# Mutating a nanobody against an AlpA family regulator

The starting design was a 117-residue nanobody (VHH) modelled against an AlpA family transcriptional regulator from Chromatiaceae. All structures and binding outcomes here were predicted by computation, and none was measured.

Target sequence: MPTCVLRLRTVLERTGYSRSGLYARIAAGLLPRPIALGARAAAWPEHDIDAVLAAMIRGATDDELRSLVSDIHARRSNFGLGANPRALATTNVSAAQETPARLRTG

Starting nanobody: EVQLVESGGGLVQTGGSLRLSCTASGSTFFTLIMGWYRQVPGTQYELVAGILNGGTTIYEDSVKGRFTISRDNAKNTLYLQMNSLKPEDTGMYYCAGLDPSKDKFSWGQGTQVTVSS

The predicted pose of the binder on its target:
């Protein structure tokens, strides 16, 4: 599948953060870092942003979000593909499963 | 602040269909990520289906292929088309909206779905 990437403006629109708020969340490990597109462009794979947003609507805690973001970054380290395969666990287990009990009914 | 009102619940036979609607008023609808939660009697609340503001949808495994979530930003309305309903789908269904930057959920009052055998 082709990879869709999002520039900063789109990420701000979809998350609702200010620029400074977005980078504070990245520093806290709650959103993934961008990837470089050439010398001066930064972007986020859309599926990485979607994965975090999906975890949030499922009620993920900050610790669960940090774990998800760490998994995202680890997958990017293996993005160099088969030249240097790492024996990392696959992440298709339900590591991002939320608990509905964190959510209040109105 | 967002106010959410669900409708479309009811009684239906096994194998039947229902379409739930959720109308939002107040804040900017298009900035929310939205979903349908349900509480089946004797269970905890679970996300049945979600739709991100970029359009990506997510589904609980037990409803994939049977339920379809959609949104109409012009009408501030979220939909859940539920096909091939089973008795285990019986429960109270809640529309939920999340503003990610505020880490704040908004909830409706719920609409009852009852699937008779």
């Amino acid at each position: 599948m082709p990879t869709c990437v999002l520039r900063l403006r789109t990420v701000l629109e979809r998350t609702g953060y200010s620029r400074s708020g977005l980078y504070a969340r990245i520093a806290a490990g709650l959103l993934p870092r961008p990837i470089a597109l050439g010398a001066r462009a930064a972007a986020w794979p859309e599926h990485d942003i979607d994965a975090v947003l999906a975890a949030m609507i499922r009620g993920a805690t900050d610790d669960e979000l940090r774990s998800l973001v760490s998994d995202i970054h680890a997958r990017r380290s293996n993005f160099g593909l088969g030249a240097n395969p790492r024996a990392l666990a696959t992440t298709n287990v339900s590591a991002a499963q939320e608990t509905p009990a964190r959510l209040r009914t109105g | 602040e967002v106010q959410l009102v669900e409708s479309g619940g009811g009684l239906v036979q096994t194998g039947g269909s229902l379409r739930l609607s959720c109308t939002a008023s107040g804040s900017t609808f298009f900035t929310l990520i939205m979903g349908w939660y349900r509480q089946v009697p004797g269970t905890q609340y679970e996300l049945v289906a979600g739709i991100l503001n970029g359009g990506t949808t997510i589904y609980e495994d037990s409803v994939k292929g049977r339920f379809t979530i959609s949104r109409d930003n012009a009408k501030n309305t979220l939909y859940l088309q539920m096909n091939s309903l089973k008795p285990e789908d019986t429960g109270m269904y809640y529309c939920a909206g999340l503003d990610p930057s505020k880490d704040k959920f908004s909830w409706g009052q719920g609409t009852q779905v009852t699937v008779s055998s």

Residues are numbered sequentially along each chain, without an antibody numbering scheme. The nanobody covered two neighbouring target patches: a helical face bearing D50, L53, A54, M56, I57 and R58, and a helix end, R14 and T15, running into a loop at G16 and Y17.

On the helical face, the binder's I33 (CDR1), L47 (framework), L52 and I58 (CDR2), and L98 and F105 (CDR3) supplied nonpolar packing. Binder Y37 hydrogen-bonded to the backbone of target I57, and binder T56 to target D50. At the other patch, the nanobody's N53, P100 and S101 bonded to the target's R14, Y17 and T15, respectively.

Each mutant was built on, and compared with, the best design so far, called the reference. Mutations always name binder residues.

## S101Y

S101Y was expected to reduce affinity. In CDR3, serine had lain against target G16 and Y17 and shared a backbone hydrogen bond with T15. The mutant could not be placed reliably, but so close an approach between backbones probably leaves little room for a tyrosine ring. The starting design remained the reference.

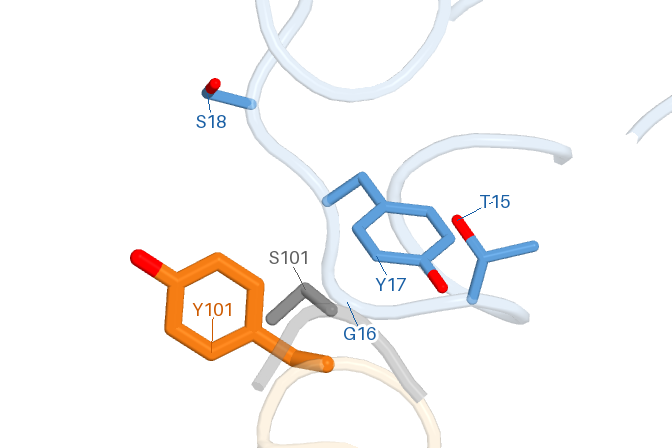
S101Y beside target T15, G16 and Y17, with the old side chain gray, the new one orange and target residues blue. These views use one predicted model apiece and draw its polar contacts as dashes; the text counts only contacts that most of the models share.

## P100Q

Predicted affinity was much lower with P100Q, which was discarded. This CDR3 proline had bridged both patches, touching target T15, L53 and M56. No dependable pose emerged for glutamine, whose flexible, polar side chain may be a poor match for that largely nonpolar surface.

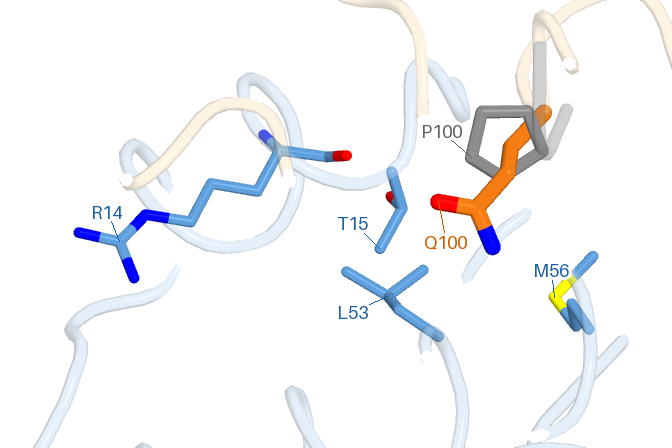
P100Q laid onto the earlier pose, near target T15, L53 and M56.

## T31N/L32N/I33P

The CDR1 mutant T31N/L32N/I33P came out about level in the prediction. The two asparagines only grazed target residues E13 to G16, while P33 kept isoleucine's contact with target L53 but not with I57. As the pose shifted, binder I58 reached target I57, and binder P100 traded target L53, M56 and its hydrogen bond to Y17 for packing on G16 and Y17. Gains and losses apparently cancelled, and the reference stood.

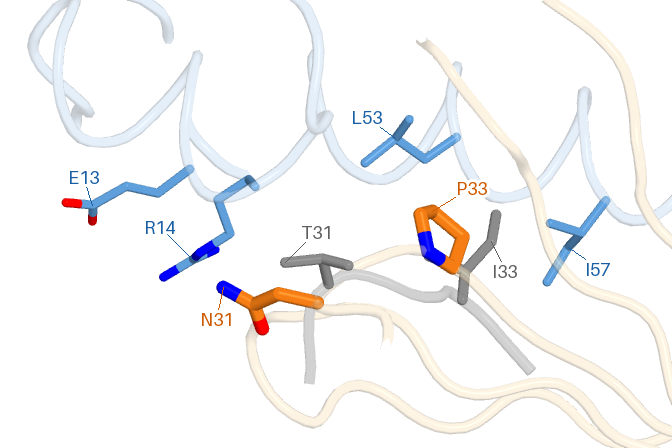
I33P and T31N with target E13, R14, L53 and I57.

## I33V/L52T

I33V/L52T was predicted to weaken binding and was not kept. The original side chains had both touched target L53, with I33 also reaching I57 and L52 reaching D50. The mutant's placement was uncertain. Both replacements are smaller, and threonine is more polar, so they plausibly covered the helix less well.

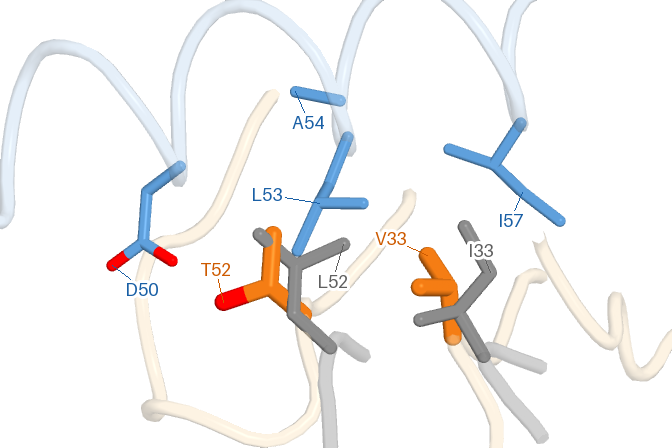
L52T and I33V near target D50, L53, A54 and I57.

## L98N

L98N fell far behind in the prediction and was dropped. The CDR3 leucine had rested on target M56 and I57, and the mutant found no convincing pose. Asparagine is similar in size, but burying its amide against nonpolar side chains would sacrifice hydrogen bonds to water, a likely reason for the loss.

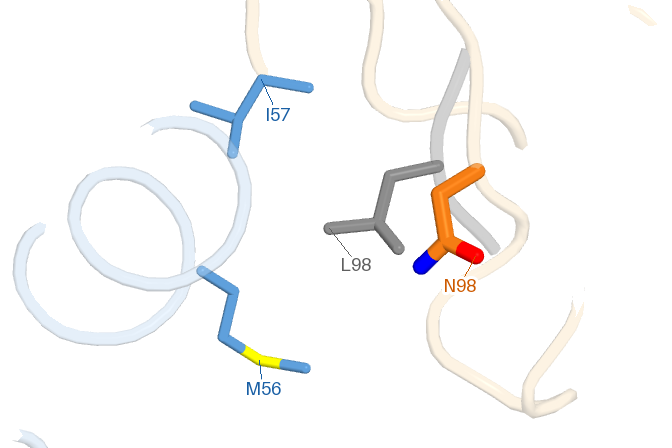
L98N laid onto the earlier pose, beside target M56 and I57.

## L52R/P100E

L52R/P100E was expected to hurt badly. It put charges at two positions that had packed against target L53. Although target D50 and R14 might seem to offer salt bridges, no trustworthy pose supported that idea. Burying either charge could have been costly, and the reference was retained.

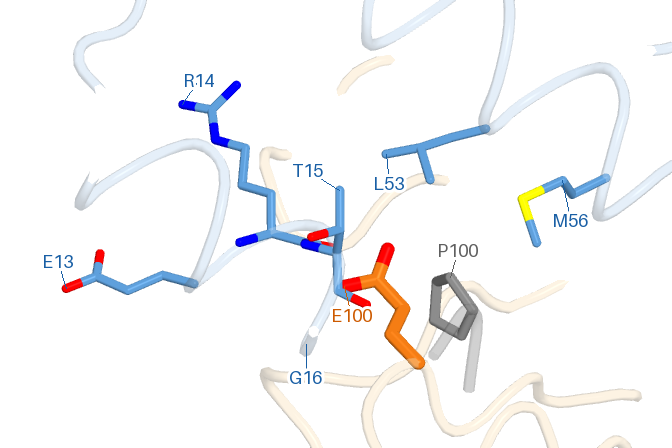
P100E laid onto the earlier pose, near target R14, T15, L53 and M56.

## P100F

With P100F, predicted affinity was lower, so proline stayed. The phenyl ring touched target T15 and Y17 but gave up L53 and M56. In the shifted pose, binder L98 also lost target M56, and binder S101 lost its backbone bond to T15. Being hydrophobic was evidently not enough: the ring seems to have been too bulky for this spot.

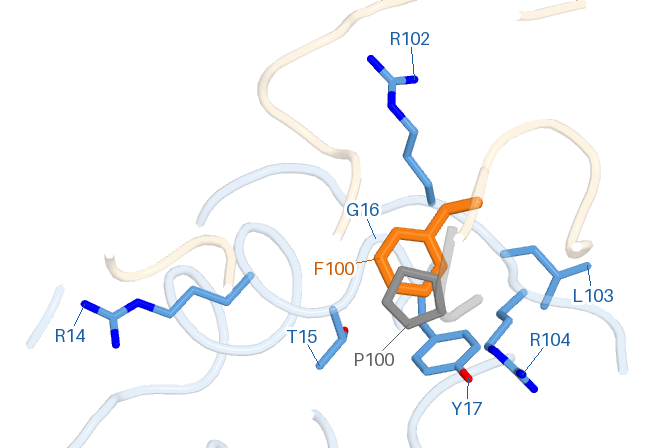
P100F with target T15, G16 and Y17, the old binder laid onto the new pose.

## L52M/P100S/S101D

The prediction put L52M/P100S/S101D well behind the reference, which was kept. With no credible pose, the new contacts were unknown. Serine offers less nonpolar surface to target L53 and M56 than proline, and aspartate would bring a charge close to the target's G16 loop. Neither can be blamed apart from the milder L52M.

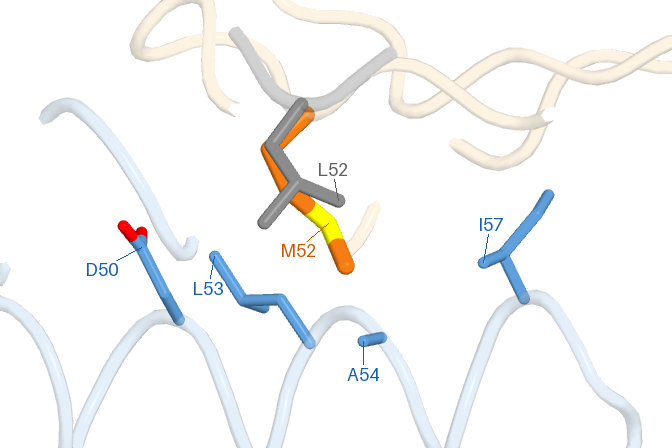
L52M laid onto the earlier pose, near target D50, L53, A54 and I57.

## L52G/I58V

L52G/I58V was predicted to weaken binding sharply and was set aside. In CDR2, L52 had covered target D50 and L53, and I58 had covered A54. The mutant's binding mode was unresolved, but removing one side chain and shortening another probably stripped away too much packing.

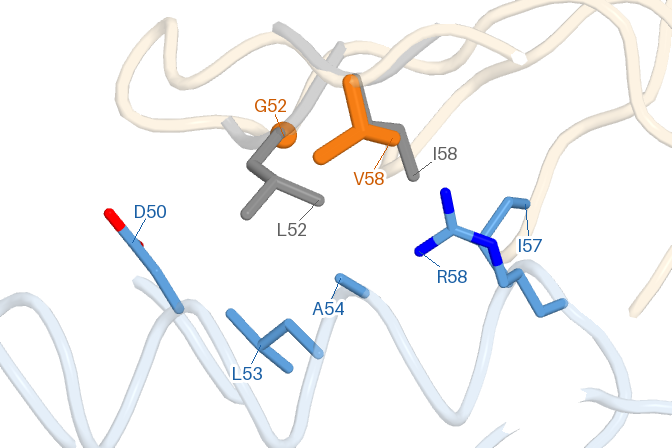
I58V and L52G laid onto the earlier pose, along target D50, L53, A54 and I57.

## F105R

F105R was expected to enhance affinity. Phenylalanine in CDR3 had packed against target I57 and L103, whereas arginine hydrogen-bonded to the backbone of target M56 and I57. Carbonyls near the end of a helix often lack partners within it, which may explain why a long hydrogen-bond donor suited this position. The mutant became the reference.

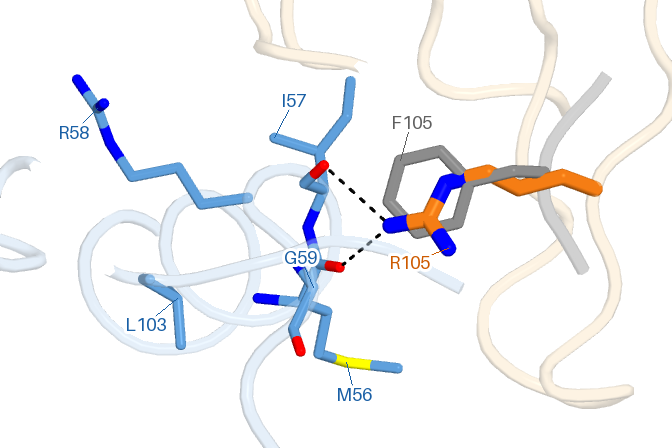
F105R with target M56, I57, R58, G59 and L103.

## T31N/G54W/I58L

T31N/G54W/I58L came out behind in the prediction and was not adopted. N31 made no lasting contact, and L58 touched target A54 as isoleucine had. In CDR2, tryptophan packed against target R14, which glycine had only brushed, but the pose moved and binder N53 lost its own packing there. The new contact seems to have displaced an existing one.

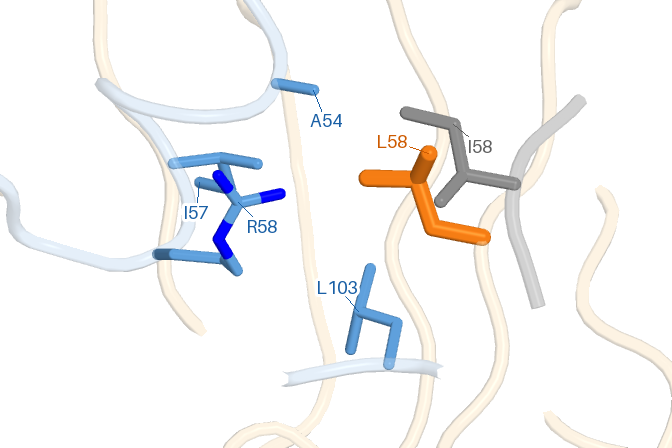
I58L near target A54, I57 and R58.

## T31N/G54W

For T31N/G54W, predicted affinity was far lower, leaving F105R as the reference. W54 reached target R14 and L53, while N31 again had no steady partner. The pose shifted, and binder N53 lost its packing on target R14, P100 its packing on T15, and S101 a hydrogen bond to the G16 backbone. Tryptophan's bulk was the likelier cause. Comparison with the previous mutant suggests that I58L had softened the damage, though its contacts do not show how.

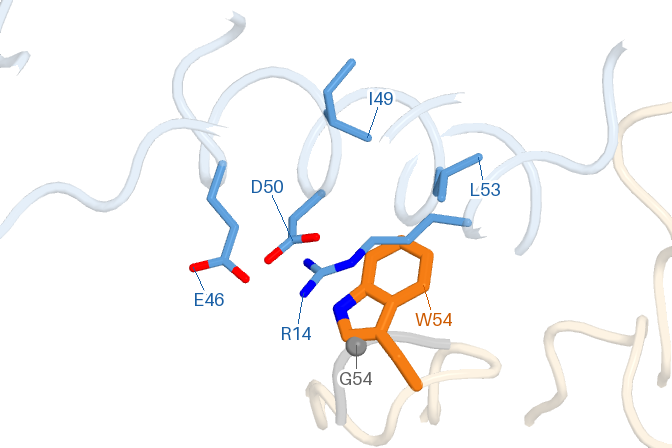
G54W among target R14, E46, D50 and L53.

## T31N/S101A/R105W

T31N/S101A/R105W was predicted to strengthen binding and became the new reference. Alanine lost serine's hydrogen bond to target G16 but kept the backbone bond to T15 and the packing on G16 and Y17. Tryptophan exchanged arginine's hydrogen bonds for packing on target I57 and R104, and N31 remained without a steady contact. A broad ring against I57 may have helped, but no single mutation can take the credit.

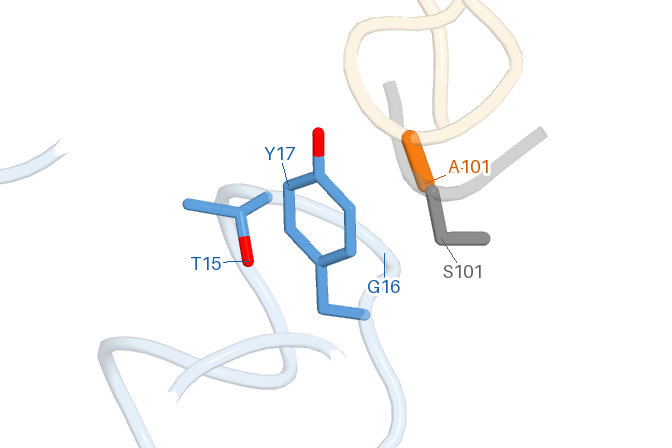
S101A against target T15, G16 and Y17.

## I33M/G50T

I33M/G50T was expected to reduce affinity greatly and was discarded. Binder I33 had packed on target L53 and I57, while G50 in CDR2 had just skimmed I57. The mutant could not be positioned with confidence. A branched threonine may have crowded the space left by glycine, although methionine was not tested separately.

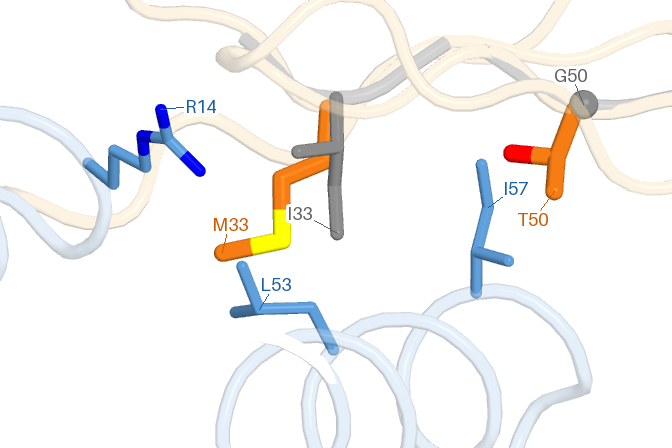
I33M and G50T laid onto the earlier pose, near target L53 and I57.

## I33P/P100T/W105F

I33P/P100T/W105F was expected to hurt, and the reference held. T100 hydrogen-bonded to the backbone of target T15 and touched Y17, but lacked proline's contacts with L53 and M56. P33 lost target I57, and F105 lost R104. Binder A101 also gave up its bond to T15 and its packing on G16, and binder T56 its packing on D50. The new hydrogen bond apparently could not offset these losses.

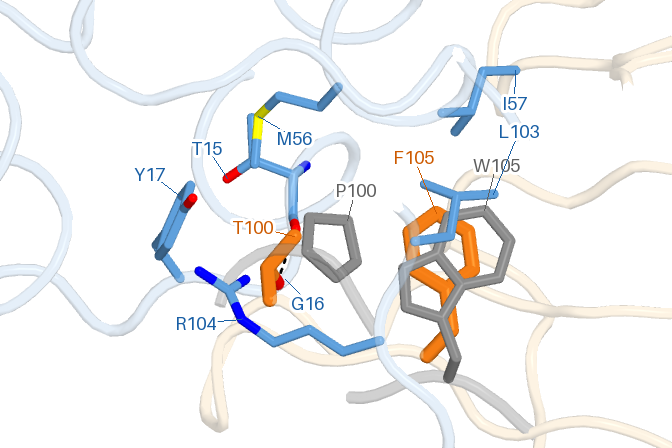
P100T and W105F with target T15, Y17, M56, I57 and R104.

## I33M/P100I

I33M/P100I came out ahead in the prediction and took over as the reference. M33 preserved the packing on target L53 and I57. I100 held target T15 and M56, exchanging L53 for Y17. Binder L52 gained target A54, while binder T56 stopped packing on D50 but still hydrogen-bonded to it.

Unlike phenylalanine or threonine, isoleucine still bridged both patches, which may have contributed, though the two mutations were not separated. Methionine's presence here also points to G50T as the likelier problem in I33M/G50T.

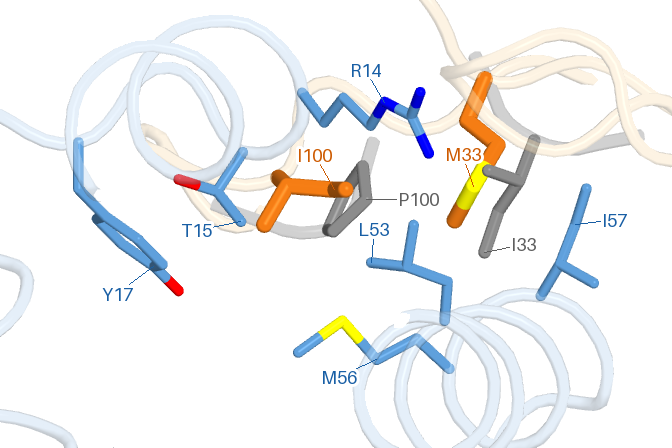
P100I and I33M with target T15, Y17, L53, M56 and I57.

## G50Q/T56V/A101F

Predicted affinity dropped steeply with G50Q/T56V/A101F, which was not kept. No reliable pose was obtained. Valine lacks the hydroxyl with which threonine could bond to target D50, while glutamine and phenylalanine added bulk where small residues had approached target I57 and G16. Any of these could have contributed.

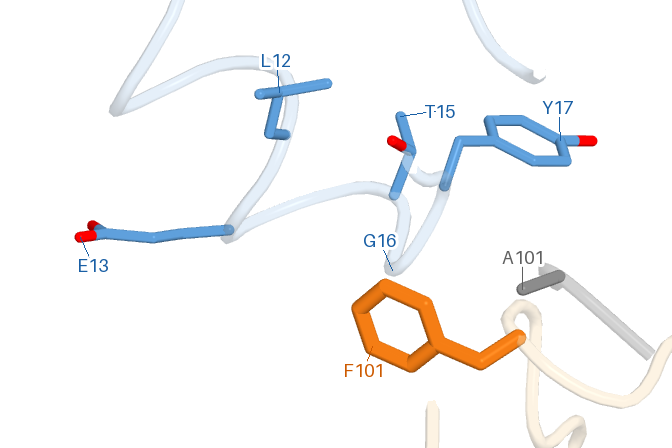
A101F laid onto the earlier pose, near target T15, G16 and Y17.

## G35T/G54S/T56I

G35T/G54S/T56I was predicted to weaken binding, so the reference was unchanged. In CDR1, T35 packed on target I57, which glycine had scarcely reached. S54 gained a hydrogen bond to target D50, while I56 lost the one threonine had made. Binder L52, I58 and I100 also added packing on the helix. These mostly richer contacts do not explain the result.

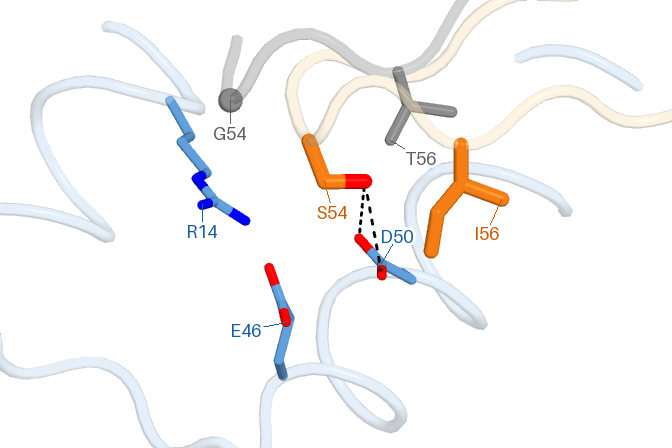
G54S and T56I near target R14, E46 and D50.

## The resulting design

The best design overall was the reference established by I33M/P100I, carrying T31N/I33M/P100I/S101A/F105W relative to the start. Its predicted affinity was far higher than the starting design's, and its interface was modelled with confidence.

Final nanobody: EVQLVESGGGLVQTGGSLRLSCTASGSTFFNLMMGWYRQVPGTQYELVAGILNGGTTIYEDSVKGRFTISRDNAKNTLYLQMNSLKPEDTGMYYCAGLDIAKDKWSWGQGTQVTVSS

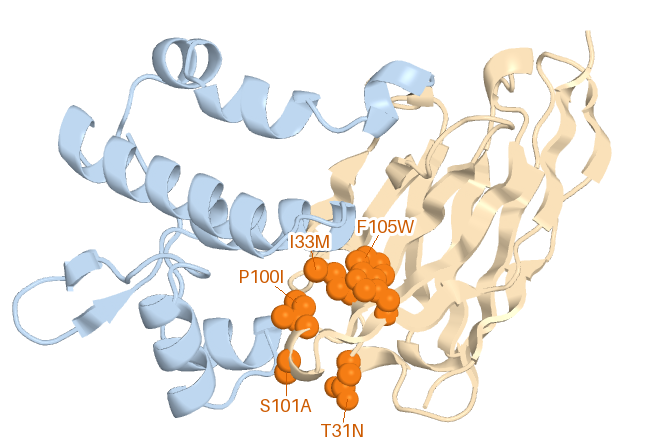
The final complex, with the target pale blue, the binder pale orange and side chains that differ from the start as orange spheres.

## What this target wants from a binder

The predictions favored nonpolar coverage of target L53, A54, M56 and I57, supplied by binder M33, L52, I58 and L98. Binder position 100 did best with a medium-sized nonpolar residue, proline or isoleucine, linking target T15 to M56. Position 101 did best when small, as serine or alanine against the target's G16 and Y17. Position 105 accepted either arginine bonding to the target backbone or tryptophan packing on I57.

Around this core, the best design kept three hydrogen bonds from binder to target: Y37 to the I57 backbone, N53 to the R14 backbone, and T56 to D50.

The predictions disfavored asparagine at binder position 98, glutamine or phenylalanine at 100, and tyrosine at 101. Evidence from combined mutations also argued against shrinking or charging L52, enlarging G50 or G54, and making T56 nonpolar. Added contacts did not guarantee a predicted gain, and the favored designs kept both target patches engaged.